User: The target is a SWIM zinc finger family protein from Bacteroidota: MSEEQTTQLAPDSSSLKAGKDLANDRKWLNYQSNARVLWGEVQGSGKDPYRTQIDLQNIAFKCSCPSRKFPCKHGLGLLFLVAKKNGEIPQVEAEPTWVSEWMNKRTEKIETKAKKEEA
The starting antibody Fv, with its heavy chain (HC) and light chain (LC) each numbered sequentially, is: VH: EVQLVESGGGLVKPGGSLRLSCAASGFNIDGSTMHWVRQAPGKGLEWVSSILVSLGFTYYADSVKGRFTISRDNSGNSLFLQMNSLRVEDTAVYYCAREYIYYKKKNNRIFYFNWGQGTLVTVSS VL: QSVLTQTPSASGTPGQRVTISCSGSRSNIGVLGVYWFQQFPGAAPQLLIYRNNQRSSGVPARFSGSKSDTSASLAISGLRSEDEAHYYCAAREANKFHWVFGGGTKVTVL

Computed backbone of the complex, before any changes:
Amino acid sequence: MSEEQTTQLAPDSSSLKAGKDLANDRKWLNYQSNARVLWGEVQGSGKDPYRTQIDLQNIAFKCSCPSRKFPCKHGLGLLFLVAKKNGEIPQVEAEPTWVSEWMNKRTEKIETKAKKEEA
Amino acid sequence: EVQLVESGGGLVKPGGSLRLSCAASGFNIDGSTMHWVRQAPGKGLEWVSSILVSLGFTYYADSVKGRFTISRDNSGNSLFLQMNSLRVEDTAVYYCAREYIYYKKKNNRIFYFNWGQGTLVTVSS
Amino acid sequence: QSVLTQTPSASGTPGQRVTISCSGSRSNIGVLGVYWFQQFPGAAPQLLIYRNNQRSSGVPARFSGSKSDTSASLAISGLRSEDEAHYYCAAREANKFHWVFGGGTKVTVL
């Protein structure tokens, strides 16, 4: 994935700059993916790290940070990090519960919308 | 329902080029990971290239890096493989494939892997 | 040089159980599990088993998969003549977003 594609997702230039600053292994406690979702934990100012995740099959972002920007700098940062690594990221089969919960809710919403359009 | 139809195969001399196409129907490639997998005559399956269509991440087998380029046209729901500097060893049936994970309740992830019928590429002098 | 190692052939008579083995590494089968494809002569492959032991839609219960550490098995119970095909194990590689395959096992029904 090119840096250009990730840049197009940024809501503003300050988010873009902050996202690029987060594209560094040292900033992340962990990051992983499977075929449907990319996720990571990044230390914020509080006691718990921020949890950020990206639906790879129907592009969407979620992050536990207090930002109201979508995507936030953490989501952008994770995408820039993966682009810097030429898309090579640790693969795991199992998802954390907080990832599966979000993905499950998204799937239910997509199915409900499809049924309404079909009817 | 899900259909993948490859085209563009043929006979080409070493050093030549070919562009393979894969037309998809019954699903939108935008949400899938798409693959090229090849099979030399009488041999097994060999992964060639992949694209995570939503984000445009591309991946290549070491044997084809720098020579092959995977791409897509989302509006035409199509996948492509540009093959340059072809070698005799590239002779194979080339399959287009779709990988998709569908979630059903309680973290039950149904895995789909759908194949086209393939297109033959013959590299010979 | 397949990344995953399979025996090249297996055979049985109708009604027998045939087992196909597949050997990988920690970075593929160990971490990410195993997948199985069935390929009839002249046809494209089809997904048979995913994530070690999950049958794809329409796959009869006589097909079963298992995994132990970095090794995997596919078993066909109640072997039928229609099971004569090539069977390929496959896995993803950790840290790389790609697939690796075994060399295939030709199952012959005697």
């Amino acid at each position: 994935m090119s840096e250009e594609q990730t840049t197009q997702l940024a809501p503003d230039s300050s988010s873009l700059k902050a996202g690029k600053d987060l594209a560094n292994d040292r900033k992340w406690l962990n990051y992983q993916s499977n075929a449907r979702v990319l996720w990571g934990e990044v230390q914020g100012s509080g006691k718990d790290p921020y949890r950020t995740q990206i639906d790879l099959q129907n592009i969407a972002f979620k992050c536990s940070c207090p930002s109201r920007k979508f995507p936030c700098k953490h989501g952008l940062g994770l995408l820039f990090l993966v682009a810097k690594k030429n898309g090579e990221i640790p693969q795991v089969e199992a998802e954390p519960t907080w990832v599966s919960e979000w993905m499950n809710k998204r799937t239910e919403k997509i199915e409900t919308k499809a049924k309404k359009e079909e009817a | 329902e899900v259909q993948l139809v490859e085209s563009g195969g043929g006979l080409v001399k070493p050093g030549g080029s070919l562009r393979l196409s894969c037309a998809a129907s019954g699903f939108n490639i935008d949400g899938s990971t798409m693959h090229w997998v090849r099979q030399a005559p009488g041999k097994g399956l060999e992964w060639v290239s992949s694209i995570l269509v939503s984000l445009g991440f591309t991946y290549y087998a070491d044997s084809v890096k720098g020579r092959f380029t995977i791409s897509r046209d989302n509006s035409g729901n199509s996948l492509f493989l540009q093959m340059n500097s072809l070698r005799v060893e590239d002779t194979a049936v080339y399959y287009c494939a779709r990988e998709y994970i569908y979630y059903k309740k309680k973290n039950n992830r149904i895995f789909y892997f759908n194949w086209g019928q393939g297109t033959l590429v013959t590299v010979s002098s | 040089q397949s990344v995953l190692t399979q025996t090249p052939s297996a055979s049985g008579t109708p009604g027998q159980r045939v087992t196909i083995s597949c050997s990988g590494s920690r970075s593929n089968i160990g971490v990410l599990g195993v997948y199985w494809f069935q390929q009839f002569p002249g046809a494209a492959p089809q997904l048979l088993i995913y994530r070690n032991n999950q049958r794809s839609s329409g796959v009869p219960a006589r097909f079963s998969g298992s995994k132990s550490d970095t090794s995997a098995s596919l078993a066909i119970s109640g072997l039928r003549s229609e099971d004569e095909a090539h069977y390929y194990c496959a896995a993803r590689e950790a840290n790389k977003f790609h697939w690796v395959f075994g060399g295939g096992t030709k199952v012959t029904v005697l």

Expert: Every structure and every change in binding described here is a prediction, not a measurement.

User: What happens with HC Thr58Gln and HC Tyr100Leu together?

Expert: The pair ranks lower than the start. Thr58, in CDR-H2, only grazes target Asn86, while Tyr100, in CDR-H3, rests against target Gln57. Losing that flat aromatic surface may matter, but the variant cannot be placed reliably on the target, and neither mutation can be singled out.

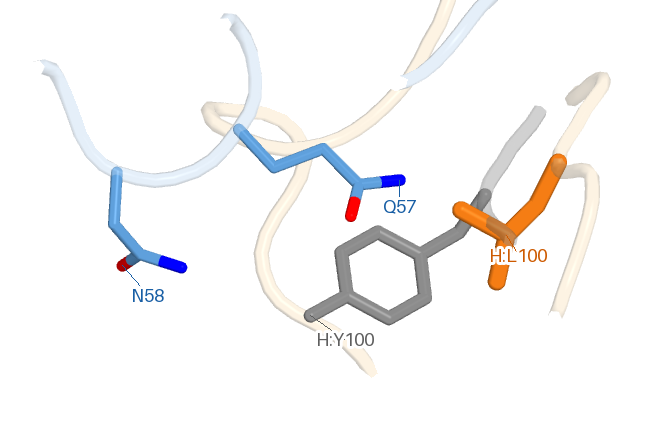
HC Tyr100Leu near target Gln57 and Asn58, with the old side chain gray, the new one orange and the target blue. In every panel, a dashed line is a polar contact in that particular model; a bond that most other predictions lack is treated as absent in the text.

User: How does HC Phe57Asn fare?

Expert: It is disfavored by the calculation. In CDR-H2, Phe57 covers target Val82 and Ala83 on a helix, along with loop residue Gly87. The variant's placement is uncertain, but a small polar amide is probably a poor cover for this nonpolar patch.

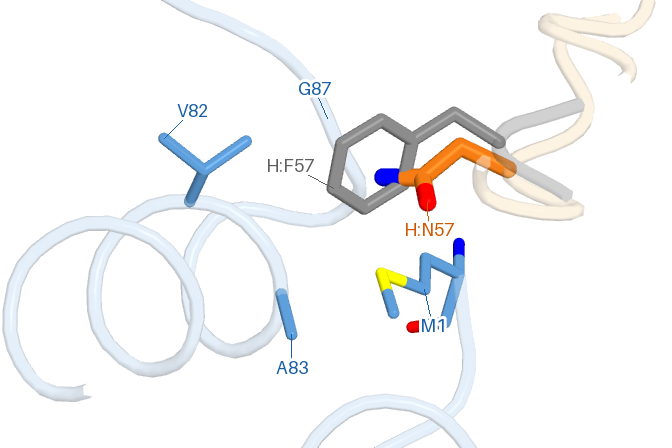
HC Phe57Asn, laid onto the earlier design's pose, with target Met1, Val82, Ala83 and Gly87.

User: And HC Tyr59Asn, in the same loop?

Expert: This ranks lower, so the start remains the running best. Tyr59 lies against target Gly87 and hydrogen bonds to its backbone. No trustworthy pose emerges for the variant. Asparagine can hydrogen bond too, but likely lacks the reach and ring surface to do both jobs.

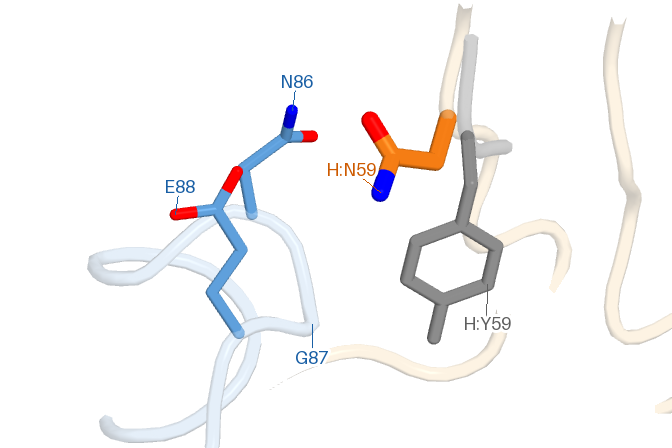
HC Tyr59Asn beside target Asn86, Gly87 and Glu88.

User: What does HC Tyr102Ser do in CDR-H3?

Expert: It ranks far higher and becomes the running best. Tyr102 packs against target Glu111 and hydrogen bonds to it, whereas Ser102 makes a backbone hydrogen bond to target Arg36. Next door, HC Tyr103 stops packing on target Asn104, settles against Asp55 and Gln57, and hydrogen bonds to Asp55. HC Leu55 loses contact with target Leu56. The smaller side chain may let CDR-H3 seat itself more comfortably.

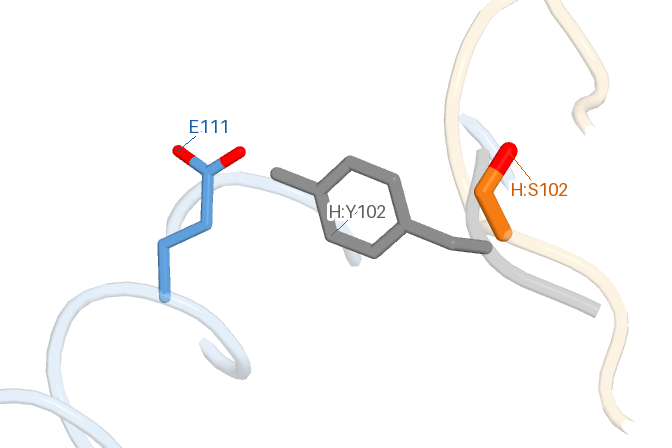
HC Tyr102Ser with target Glu111.

User: The next trial combines LC Leu32Met and LC Phe97His. What is the result?

Expert: The calculation favors the pair, and both are carried forward. In CDR-L1, Met32 touches target Gln91 and Val92 just as leucine does. In CDR-L3, Phe97 packs against target Ile89 and Gln91, while His97 lies against Glu88 and Gln91 and hydrogen bonds to the backbone of Gly87 and Ile89. LC Glu93 and Lys96 also gain backbone hydrogen bonds to target Gln91. A ring with polar nitrogens plausibly suits this loop's exposed backbone, though the trial does not separate the mutations.

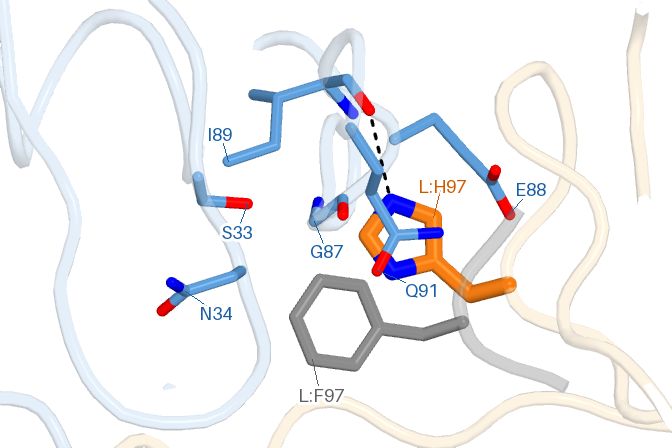
LC Phe97His with target residues including Gly87, Glu88, Ile89 and Gln91.

User: What about HC Gly31Arg with HC Tyr103Leu?

Expert: Together they rank lower than the running best. Gly31, in CDR-H1, scarcely reaches target Gln57, while arginine packs against Gln57 and Asn58 and hydrogen bonds to Asn58. Tyr103 hydrogen bonds to target Asp55 and the Asn58 backbone and lies along the helix from Met103 to Ile110. Leucine keeps only the packing against Thr107, and HC Ser102 loses its bond to target Arg36. Either mutation could be responsible.

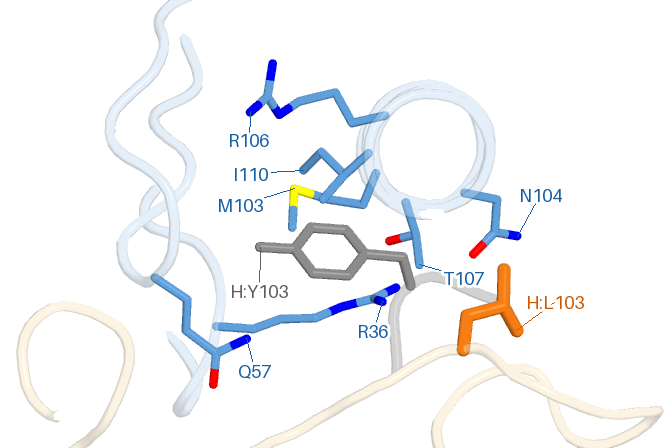
HC Tyr103Leu with target residues including Met103, Asn104, Arg106, Thr107 and Ile110.

User: And HC Gly31Arg alone?

Expert: It is disfavored by the calculation. Arginine again reaches target Gln57 and Asn58, and also hydrogen bonds to the backbone of Lys109, so the contacts do not explain the decline. A positive charge near that lysine may be unwelcome, or the new bonds may not repay the cost of immobilizing a flexible, well-hydrated side chain.

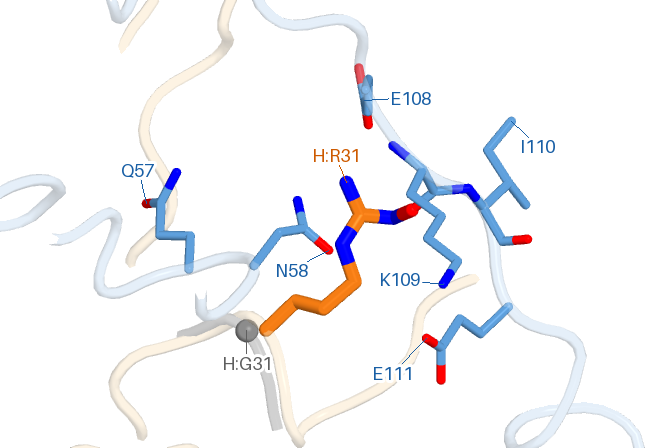
HC Gly31Arg with target residues including Gln57, Asn58 and Lys109.

User: Suppose HC Tyr103Leu is paired with LC Ala94Ser.

Expert: That variant ranks lower. Leu103 touches target Asn104 and Thr107 but has no hydroxyl for Asp55, and HC Ser102 trades its bond to target Arg36 for one to Glu111. In CDR-L3, Ser94 keeps alanine's backbone-to-backbone hydrogen bond with target Gln91. The visible changes center on CDR-H3, but that does not establish the cause.

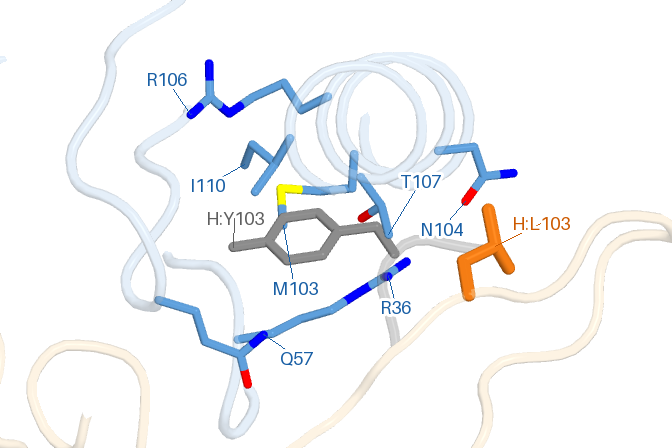
HC Tyr103Leu with target residues including Arg36, Asn104 and Thr107.

User: How about HC Phe111Asn with LC Ala94Ser?

Expert: This combination ranks higher, and both mutations join the running best. Neither phenylalanine nor asparagine at position 111 of CDR-H3 makes lasting contact with the target, and Ser94 preserves the backbone bond to target Gln91. HC Glu99 newly touches target Ala35. An indirect effect on loop shape is possible, but the contacts say little about why the pair helps or which mutation matters.

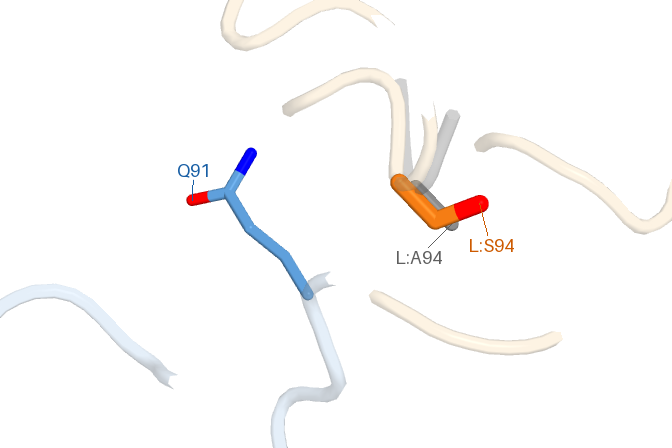
LC Ala94Ser beside target Gln91.

User: What comes of HC Ser102Tyr together with LC Val31Arg?

Expert: The calculation strongly disfavors them. Tyr102 returns to target Glu111, the backbone bond to Arg36 disappears, and HC Tyr103 shifts from target Asp55 and Met103 toward Asn104. In CDR-L1, Val31 shares a backbone hydrogen bond with target Glu93, whereas arginine hardly touches that residue despite their opposite charges. Both loops change, so the cost cannot be divided between them.

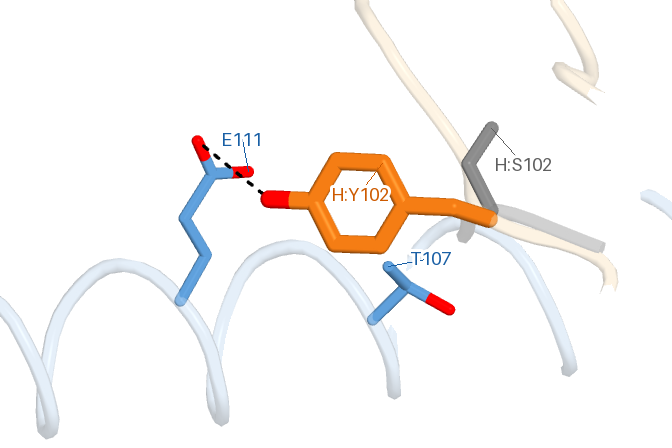
HC Ser102Tyr with target Thr107 and Glu111.

User: What does HC Tyr103Leu do by itself on the running best?

Expert: It ranks about the same and is not kept. Leucine gives up the hydrogen bonds to target Asp55 and Asn58 and packs against the helix at Asn104, Thr107 and Glu108. HC Ser102 switches from target Arg36 to Glu111, and LC Arg51 loses its salt bridge to target Glu93. Tyrosine's bonds therefore look dispensable in this background, perhaps because leucine finds other packing. The lower-ranking Tyr103Leu and Ala94Ser variant differs from this one only in retaining HC Phe111, which hints that Asn111 helps here.

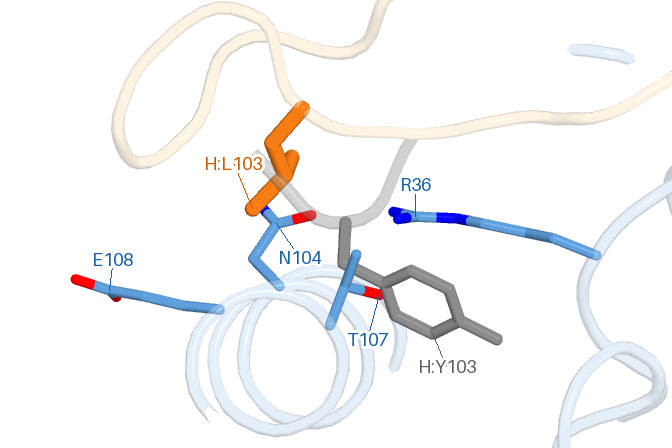
HC Tyr103Leu, with the old binder laid onto the new pose, near target Arg36, Asn104, Thr107 and Glu108.

User: How do HC Leu55Phe and LC Val31Thr compare?

Expert: The ranking is essentially unchanged, and the running best stands. Leu55, in CDR-H2, touches target Met1 and Ile59. Phenylalanine extends that packing to Ile54, Leu56 and Leu79 but loses a backbone bond to Met1. Thr31 retains the backbone bond to target Glu93 and adds contact with Val92. Elsewhere, HC Arg109 loses its hydrogen bond to the target Glu93 backbone. The hydrophobic patch seems to accept a larger ring, with no net gain for the pair.

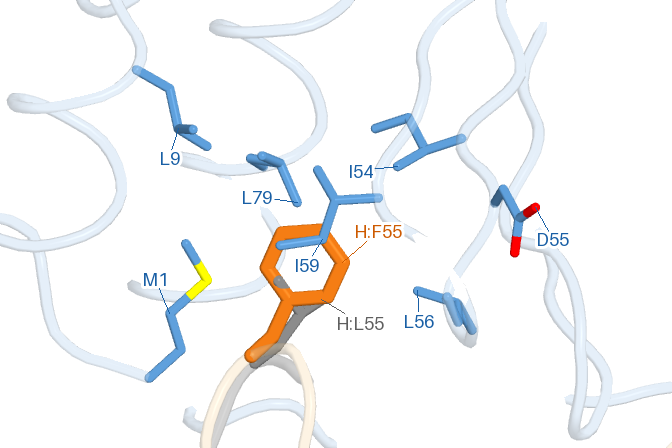
HC Leu55Phe with target residues including Met1, Ile54, Leu56, Ile59 and Leu79.

User: And HC Gly31Phe with HC Ser54Thr?

Expert: The calculation has no clear preference, so neither is adopted. Phe31 rests against target Asn58. In CDR-H2, Thr54 keeps serine's hydrogen bond to the target Leu56 backbone and its contact with Ile59, adding packing against Leu56 and Gln57, while HC Glu99 leaves target Ala35. Threonine preserves the hydroxyl, which may be why it fits. Unless the mutations offset each other, bulk alone is probably not arginine's problem at position 31.

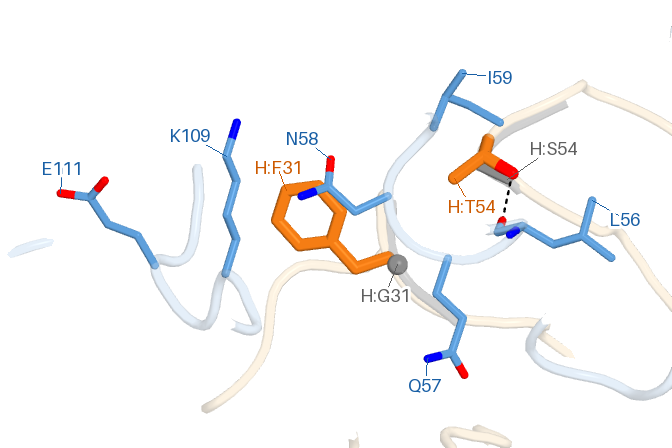
HC Ser54Thr and HC Gly31Phe with target residues including Leu56, Gln57, Asn58 and Ile59.

User: What happens with HC Ser102Tyr alone?

Expert: It ranks far lower. Tyrosine again engages target Glu111 in place of the backbone bond to Arg36, HC Tyr103 moves from target Asp55 to Asn104, and HC Glu99 loses target Ala35. This mirrors the original gain and shows that the reversion suffices for a large drop. Since Leu103 loses the Arg36 and Asp55 bonds without such a penalty, the likelier cause is how the bulky ring at 102 positions the whole loop.

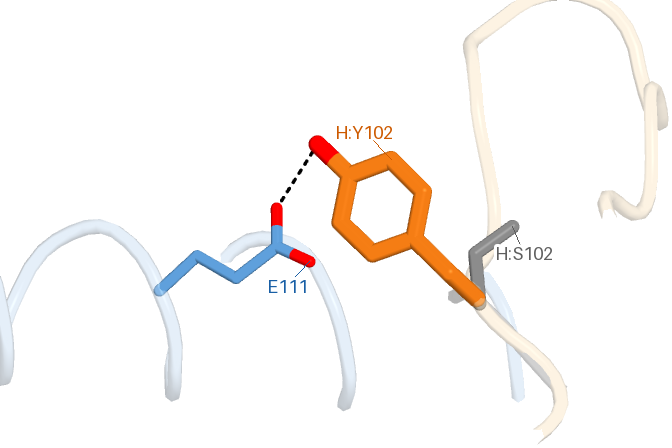
HC Ser102Tyr with target Glu111.

User: What about HC Lys106Ser?

Expert: It ranks level with the running best and is left out. Neither side chain at this CDR-H3 position stays in contact with the target, so the charge there appears to matter little.

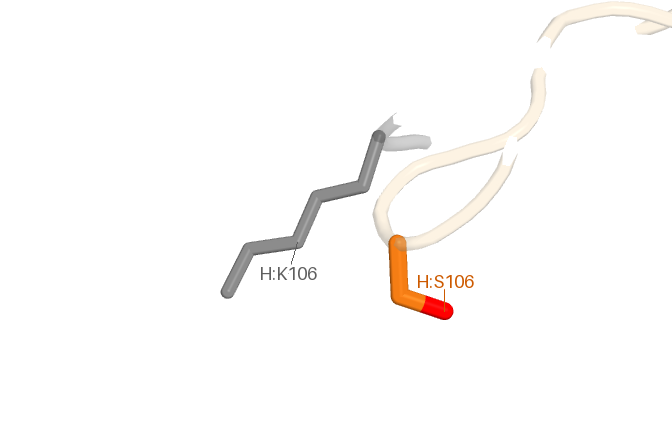
HC Lys106Ser, with no target residue close enough to be drawn.

User: Which design is best overall?

Expert: It carries HC Tyr102Ser and Phe111Asn with LC Leu32Met, Ala94Ser and Phe97His. It ranks far higher than the start and has a confidently predicted interface. Its sequence is: VH: EVQLVESGGGLVKPGGSLRLSCAASGFNIDGSTMHWVRQAPGKGLEWVSSILVSLGFTYYADSVKGRFTISRDNSGNSLFLQMNSLRVEDTAVYYCAREYISYKKKNNRINYFNWGQGTLVTVSS VL: QSVLTQTPSASGTPGQRVTISCSGSRSNIGVMGVYWFQQFPGAAPQLLIYRNNQRSSGVPARFSGSKSDTSASLAISGLRSEDEAHYYCAARESNKHHWVFGGGTKVTVL

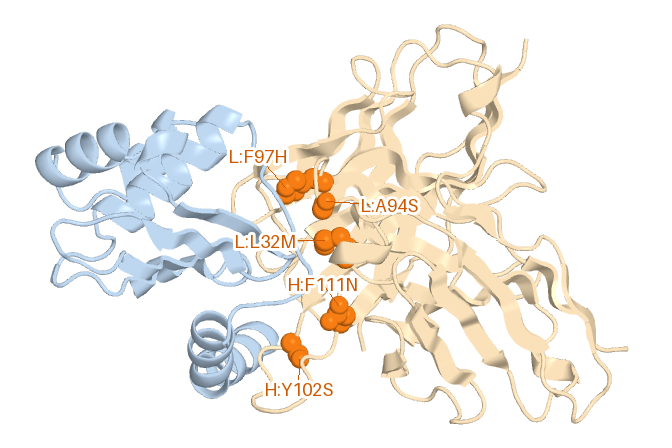
The whole final complex, with the target pale blue, the binder pale orange and side chains that differ from the start as orange spheres.

User: What does this target want from a binder?

Expert: Most clearly, the predictions favor small serine over tyrosine at HC 102, where CDR-H3 meets target Arg36. In CDR-H2 they favor aromatic rings over asparagine: HC Phe57 covers target Val82 and Ala83, and HC Tyr59 reaches the Gly87 backbone. A hydroxyl at HC 54 and a hydrophobic side chain at HC 55 suit the surface around target Leu56 and Ile59. HC Tyr100 stays against target Gln57, and HC 103 accepts tyrosine or, in the final background, leucine.

Along the target loop from Gly87 to Glu95, the favored design offers hydrogen bonds from LC His97 and the CDR-L3 backbone, packing from LC Met32, and salt bridges from LC Arg51 and HC Arg109, though those arginines are never varied. LC Met32 and His97 are favored as a pair, as are HC Asn111 and LC Ser94.

The predictions argue against tyrosine at HC 102, asparagine at HC 57 or 59, and arginine at HC 31. Extra contacts alone do not assure better predicted binding, and the largest gain comes from making a side chain smaller.